A nanobody against a Doudnabacteria nucleotidyl transferase domain

The binder covered a surface where hydrophobic side chains from helices, strands and loops lay among charged ones, most of them acidic. This surface belonged to a polymerase nucleotidyl transferase domain-containing protein from Candidatus Doudnabacteria. All structures and outcomes described here were computed, and none was confirmed by experiment.

Target sequence: MLTLEEIKKRAIPILKKNDVEFAGIFGSYARGEAGPDSDVDLIVRFGKSANEKSLLDIIHLENELTDAFGTKTDLATEDELHPMIKPQVEKDLVPIYGKR

Starting nanobody: QVQLVESGGGLVQAGGSLRLSCAASGRSISTYNMGWFRQAPGKEREFVAAISRRFLSPYYADSVKGRFTISRDNAKNTVYLQMNSLKPEDTAVYYCAAASGSVYKLLLGLDIDYWGQGTQVTVSS

Structure prediction before any mutation:
Amino acid sequence: MLTLEEIKKRAIPILKKNDVEFAGIFGSYARGEAGPDSDVDLIVRFGKSANEKSLLDIIHLENELTDAFGTKTDLATEDELHPMIKPQVEKDLVPIYGKR
Amino acid sequence: QVQLVESGGGLVQAGGSLRLSCAASGRSISTYNMGWFRQAPGKEREFVAAISRRFLSPYYADSVKGRFTISRDNAKNTVYLQMNSLKPEDTAVYYCAAASGSVYKLLLGLDIDYWGQGTQVTVSS
Repeated sequence: MLTLEEIKKRAIPILKKNDVEFAGIFGSYARGEAGPDSDVDLIVRFGKSANEKSLLDIIHLENELTDAFGTKTDLATEDELHPMIKPQVEKDLVPIYGKR
Repeated sequence: QVQLVESGGGLVQAGGSLRLSCAASGRSISTYNMGWFRQAPGKEREFVAAISRRFLSPYYADSVKGRFTISRDNAKNTVYLQMNSLKPEDTAVYYCAAASGSVYKLLLGLDIDYWGQGTQVTVSS
């Protein structure tokens, strides 16, 4: 099981390569409740290339992060969040990369 | 171990509305990304709409944006597709899908864990 610090360390080069402007951890890792089988829940916002990202690009990013963490990464983009859950996500989110 | 049963299909005039339901049994859908696909005669099955398990993020095919709304009710273990402003081109068998993996793969019709048997929607002009 990874620490938040190790998640940050492994994620940052991948996030930079994929034009991620901001990323944060949500879920069990953010709450300090992660176990050996917990997924890493990651919310990202892309930079200038956001409108150019295909579904395959996002799947590749998800796969790269999964490989780097050694556990499944559940990826969401910030603009896809349902308005009803946005306040709770923003409250619980642990930033790991970039500026909100 | 999950069974998906679609209902709510039928015959409707163009401009009309239908609401499809997908009732799940066996396990809670709270851990699944859920989707709707459709297949018209002689055509490939195509993506219609999906809703993510964790963030409730909705996704729509361009051909249905603004007309269809996907929602889920985890307490009733059911997913819905509200279809408004129906067109003859919407005529198809509609299938419910559940995926425990990436929602982005679900959008491509990949890594689907369970499919329903389908419900027929026919839109007359």

Residues are numbered sequentially along each chain, without an antibody numbering scheme. In the starting design, the binder's CDR2 loop formed salt bridges from R53 and R54 to target D74 and D41, set F55 against a hydrophobic patch, and reached target E80 through S57 and Y59. CDR3 lay along the helical target residues L55, I58, I59 and E62. Every edit was made in the binder, and each variant was compared with the running best, initially the starting design.

With Y104→S in CDR3, the binder was predicted to underperform the running best by a wide margin. The tyrosine had rested against target L55, I58, I59 and E80 and formed a hydrogen bond to E80. With serine, no reliable binding arrangement emerged. Serine keeps a hydroxyl but lacks the ring, so it probably could neither cover the hydrophobic side chains nor reach the carboxylate.

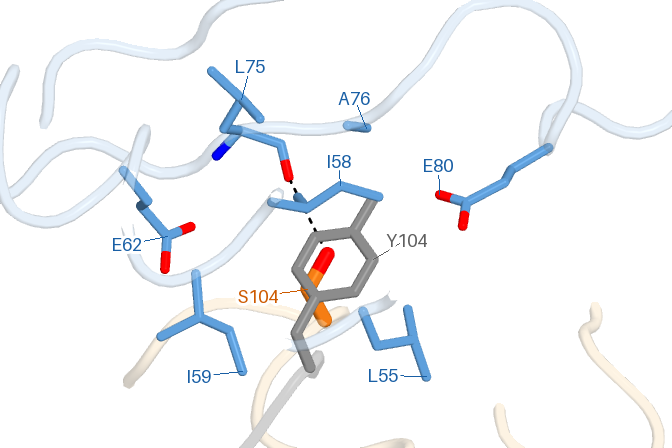
Y104→S near target L55, I58, I59 and E80, with the old side chain in gray, the new one in orange and target residues in blue. Throughout, dashed lines are the polar contacts of just the one model drawn; the text follows the consensus of the predictions, so the two can differ.

In a word, the prediction for S102→D was worse, and greatly so. This CDR3 serine had made a hydrogen bond to target E62, and the variant could not be placed on the target with confidence. Aspartate would exchange a hydrogen bond donor for a negative charge beside a glutamate, a plausible source of repulsion.

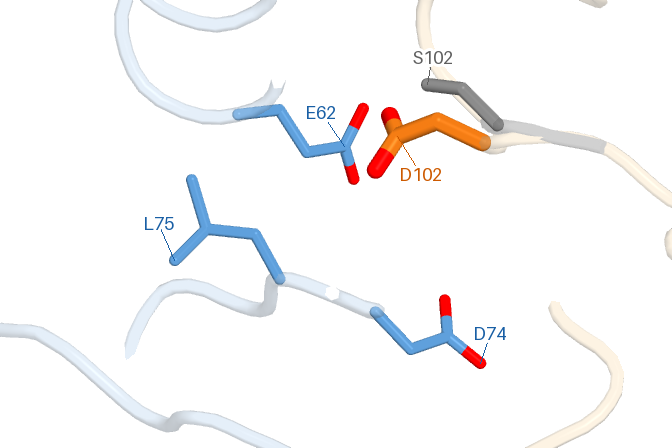
S102→D, laid onto the earlier design's pose, near target E62, D74 and L75.

F55→I in CDR2 likely left complex formation about the same. Phenylalanine had touched target F26, I43, A76, L81, I85 and V89, whereas isoleucine retained only F26, L81 and I85. The patch apparently did not require an aromatic ring, but without a gain the edit was not kept.

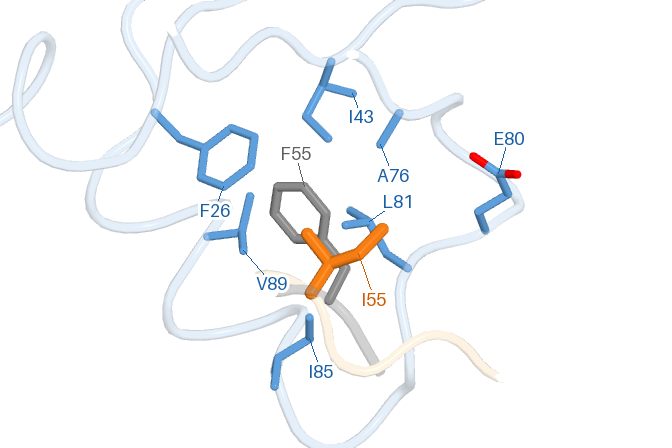
F55→I among target F26, I43, A76, L81, I85 and V89.

Introducing S57→R/S100→D/L107→F sharply decreased the predicted affinity. Arginine at 57 lay against target E80 and L81 but lost the serine's hydrogen bond to the E80 backbone. Aspartate at 100 preserved the backbone hydrogen bond to target K72, and phenylalanine at 107 still met target L55. The lost bond may have mattered, but the drop could not be assigned to any one edit.

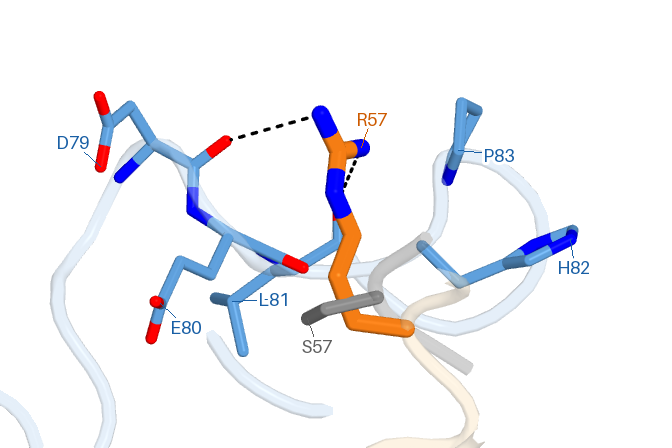
S57→R beside target E80, L81 and H82.

The computed outcome of G101→S was no real change in binding. Both glycine and serine only grazed target K72, as expected of a CDR3 position at the fringe of the interface. Elsewhere, binder R54 gained contact with target F26, to no evident benefit. The starting design remained the running best.

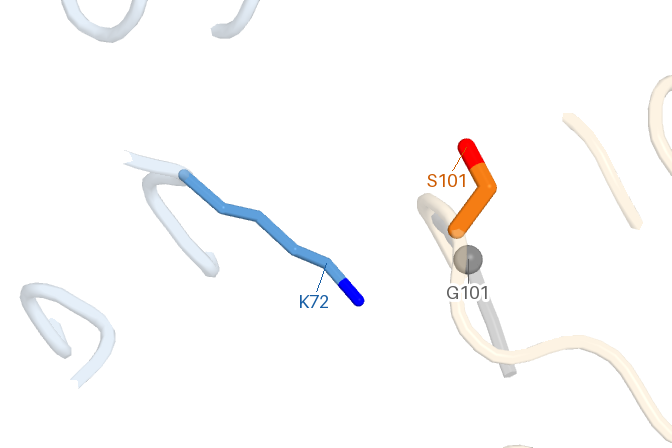
G101→S near target K72.

Carrying L108→Y, the binder fell far below the running best in the predictions. Leucine at this CDR3 position had touched target L55, and tyrosine extended the contact to target L56 and I59. The contacts therefore did not explain the loss. A bulky ring may have disturbed the loop's fit, and touching more of the target was no guarantee of improvement.

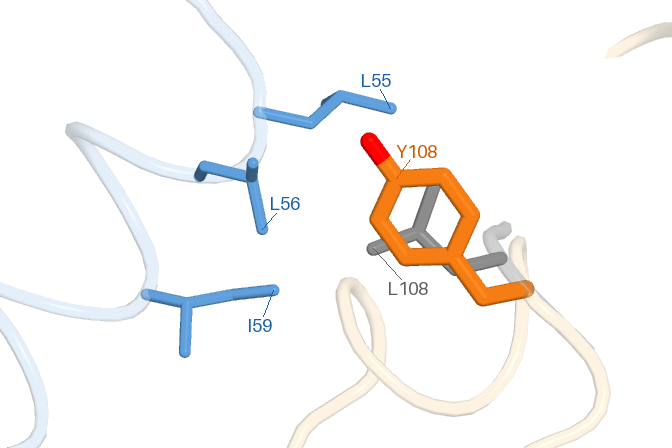
L108→Y against target L55, L56 and I59.

The predicted verdict on R54→Y/Y104→H/L108→W was much worse. No dependable model of the complex emerged. The edits removed the charge that paired with target D41, put a smaller, more polar ring where tyrosine had covered target L55, I58 and I59, and enlarged the side chain at 108 next to target L55. Any of these could have contributed.

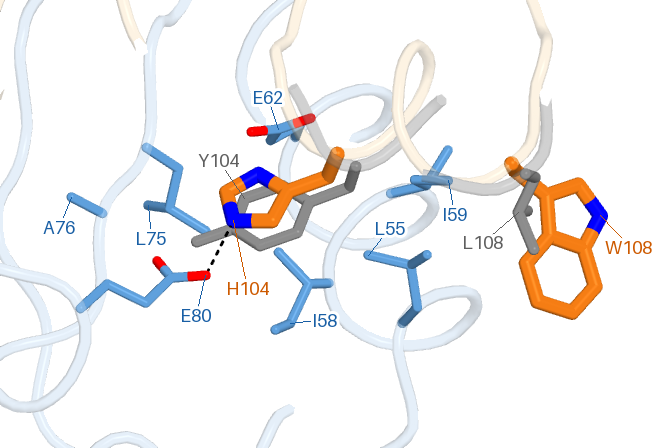
Y104→H and L108→W, with target L55, I58, I59 and E80.

S100→Y probably had little effect on complex formation. The hydrogen bond from this CDR3 position to target K72 survived, as expected for a bond made by the binder's backbone, and the new ring also leaned against K72. That extra contact brought no clear advantage, and serine was retained.

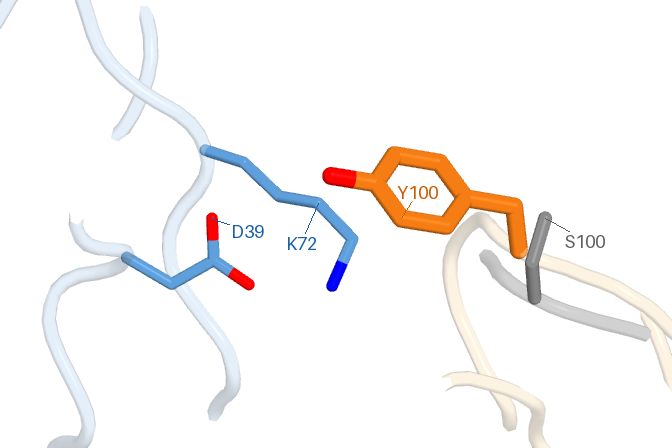
S100→Y near target D39 and K72.

Putting S102→R into the binder greatly lowered its modelled affinity. Arginine might in principle have replaced the serine's hydrogen bond with a salt bridge to target E62, but the binder found no convincing position on the target. Since aspartate had also fared badly, charge repulsion could not be the whole explanation. The site more likely needed a small, neutral hydrogen bond donor.

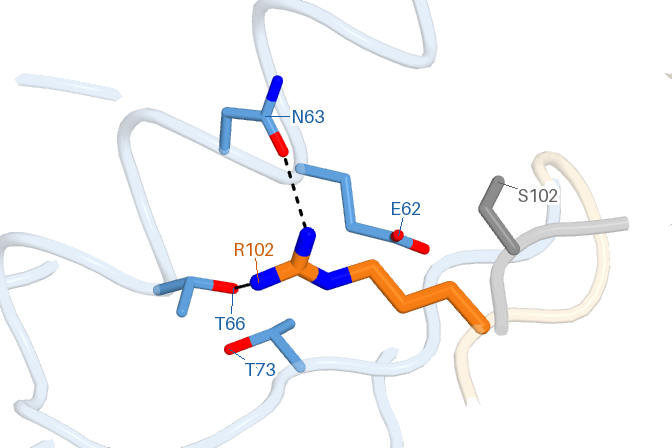
S102→R near target E62, N63, T66 and T73.

The result of F55→M was essentially unchanged predicted binding. The flexible methionine kept target F26, A76, L81 and I85 while losing I43 and V89, and binder R54 gained a salt bridge to target D39. Like isoleucine, it suggested that this patch accepted hydrophobic side chains of different shapes. The edit was not carried forward.

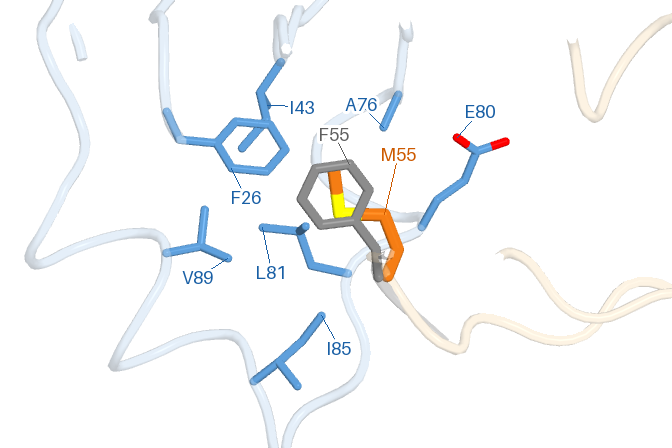
F55→M among target F26, I43, A76, L81, I85 and V89.

With P58→R/Y104→F/L107→Y, the binder was computed to perform far worse than the running best. Proline 58 had only brushed target E80, and leucine 107 had rested on target L55. Phenylalanine at 104 preserved the ring but lacked the hydroxyl that bonded to E80. The complex could not be modelled reliably, and the accompanying edits left the importance of that hydroxyl unproven.

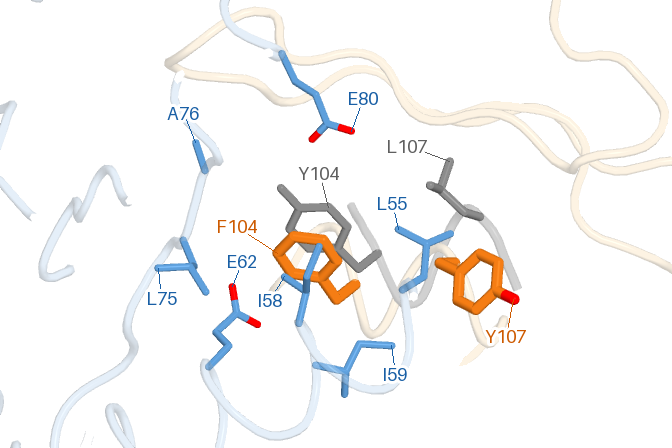
Y104→F and L107→Y, with target L55, I58, I59 and E80.

Summed up briefly, R54→F/F55→L/Y104→T was predicted to be far worse. It gave no trustworthy bound structure. Position 54 could no longer form its salt bridge to target D41, and threonine at 104, like serine, was probably too short to do the tyrosine's work. Leucine at 55 seemed a less likely cause, given the tolerance for isoleucine and methionine, but it was not tested alone.

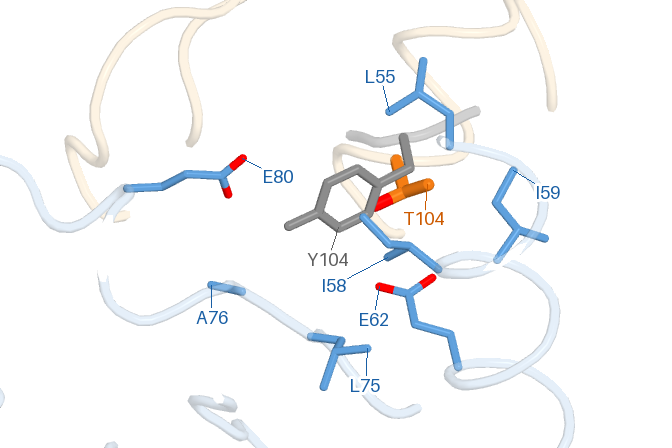
Y104→T near target L55, I58, I59 and E80.

Y59→M/S102→K/L107→R likely disfavored complex formation strongly. The binder's placement was again uncertain. Methionine gave up the hydroxyl that had bonded to target E80, lysine replaced the small partner of target E62, and arginine brought a charge next to hydrophobic target L55. The result agreed with the earlier losses at 102 without isolating that position.

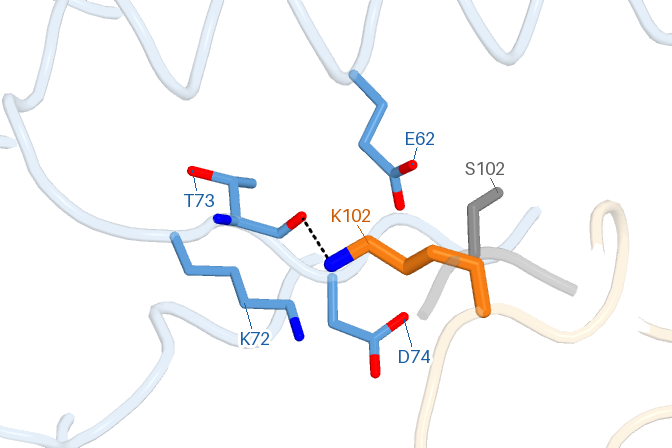
S102→K near target E62, K72, T73 and D74.

Introducing K105→V into CDR3 increased the predicted affinity. Lysine and valine both lay against target I59, so the partner was unchanged. A compact hydrophobic side chain plausibly suited that isoleucine better than a long, flexible, charged one. This variant became the running best.

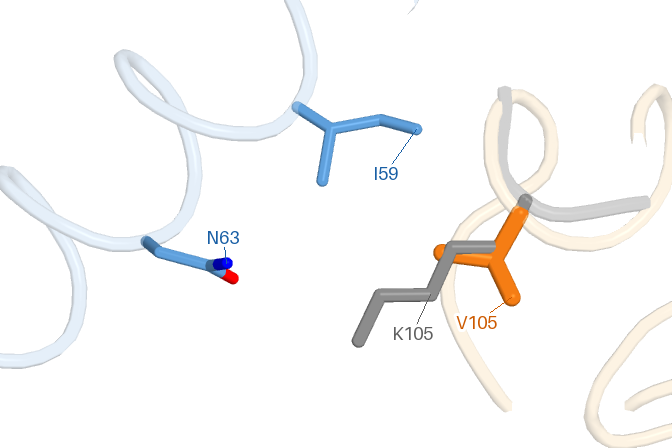
K105→V beside target I59 and N63.

The outcome of Y59→H in CDR2 was a gain in predicted binding. Histidine stayed against target E80 but lost the tyrosine's hydrogen bond to it, which was evidently dispensable. The smaller ring may have fitted better beside the glutamate, although the contacts alone did not account for the gain. The new running best carried both V105 and H59.

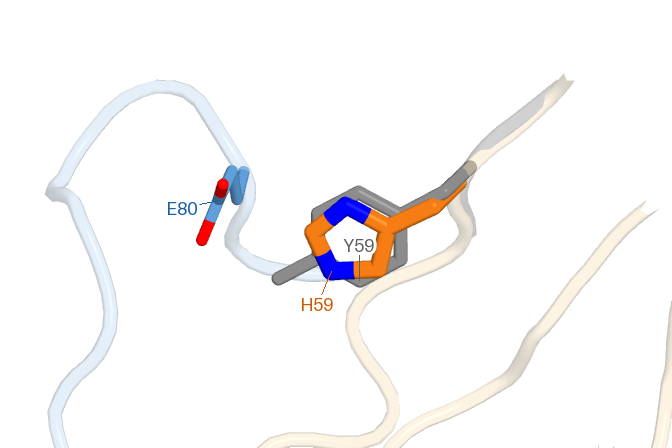
Y59→H beside target E80.

With F55→I/P58→T/G101→S, the binder was predicted to outperform the running best. Isoleucine at 55 retained target F26, D41, I43 and A76 and let go of L81 and I85. Threonine at 58 made a backbone-to-backbone hydrogen bond with target E80, while binder S57 lost its bond to that backbone. Serine at 101 still only skimmed target K72, and binder R54 gained contact with target D39.

Unlike proline, threonine has a backbone NH to donate, which offered a possible reason for the gain. F55→I and G101→S had each been neutral alone, but in an earlier background, and P58→T was never isolated. The credit therefore belonged to the set, and all three edits were carried forward.

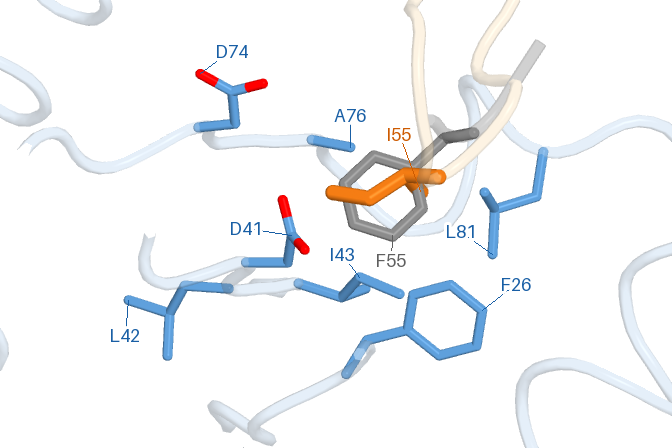
F55→I among target F26, D41, I43, A76 and L81.

In short, the prediction for L56→G/S57→V/L108→F was markedly worse. Binder L56 had just reached target I85, and glycine made no steady contact. Valine at 57 stayed against target E80, while phenylalanine at 108 spread from target L55 to L56 and I59, as tyrosine had. Binder I55 also lost target D41, I43 and A76. A loosened CDR2, the ring at 108, or both may have been responsible, and the edits were discarded.

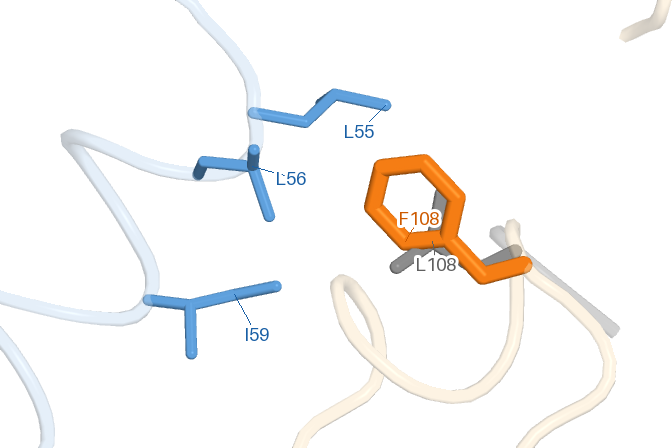
L108→F against target L55, L56 and I59.

The best design overall carried F55→I/P58→T/Y59→H/G101→S/K105→V. It was predicted to bind far better than the starting nanobody, with a confidently modelled interface.

Final nanobody: QVQLVESGGGLVQAGGSLRLSCAASGRSISTYNMGWFRQAPGKEREFVAAISRRILSTHYADSVKGRFTISRDNAKNTVYLQMNSLKPEDTAVYYCAAASSSVYVLLLGLDIDYWGQGTQVTVSS

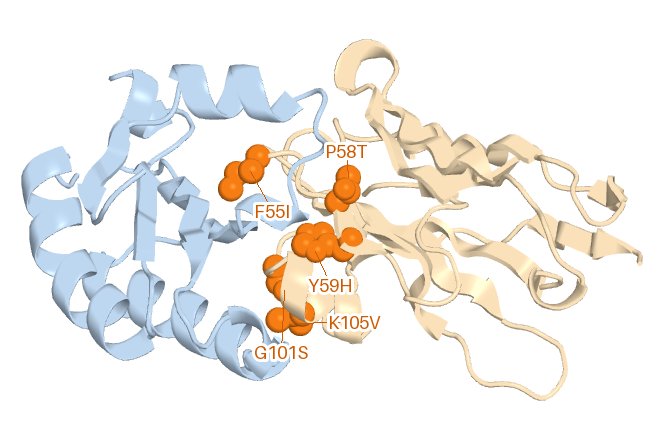
The final complex, with the target in pale blue, the binder in pale orange and side chains that differ from the start as orange spheres.

In CDR3, the predictions favored tyrosine at 104, which in the final design covered target L55, I58, I59 and L75 and formed hydrogen bonds to E80 and the L75 backbone. They also favored a small, neutral serine at 102 facing target E62, valine at 105 against target I59, and leucine at 108 against target L55. Binder L107 shared that last partner, though it was only ever changed alongside other edits.

In CDR2, the favored design paired R53 with target D74 and R54 with target D39, D41 and D74, although neither arginine was tested alone. Position 55 accepted phenylalanine, isoleucine or methionine near target F26. Binder S57, T58 and H59 gathered around target E80, with T58 bonding through its backbone. Positions 100 and 101 in CDR3 appeared more tolerant.

The predictions argued against replacing Y104, placing either charge at 102, or putting an aromatic ring at 108. On this target, they favored side chains suited in size and polarity to their neighbors over those that simply added contacts.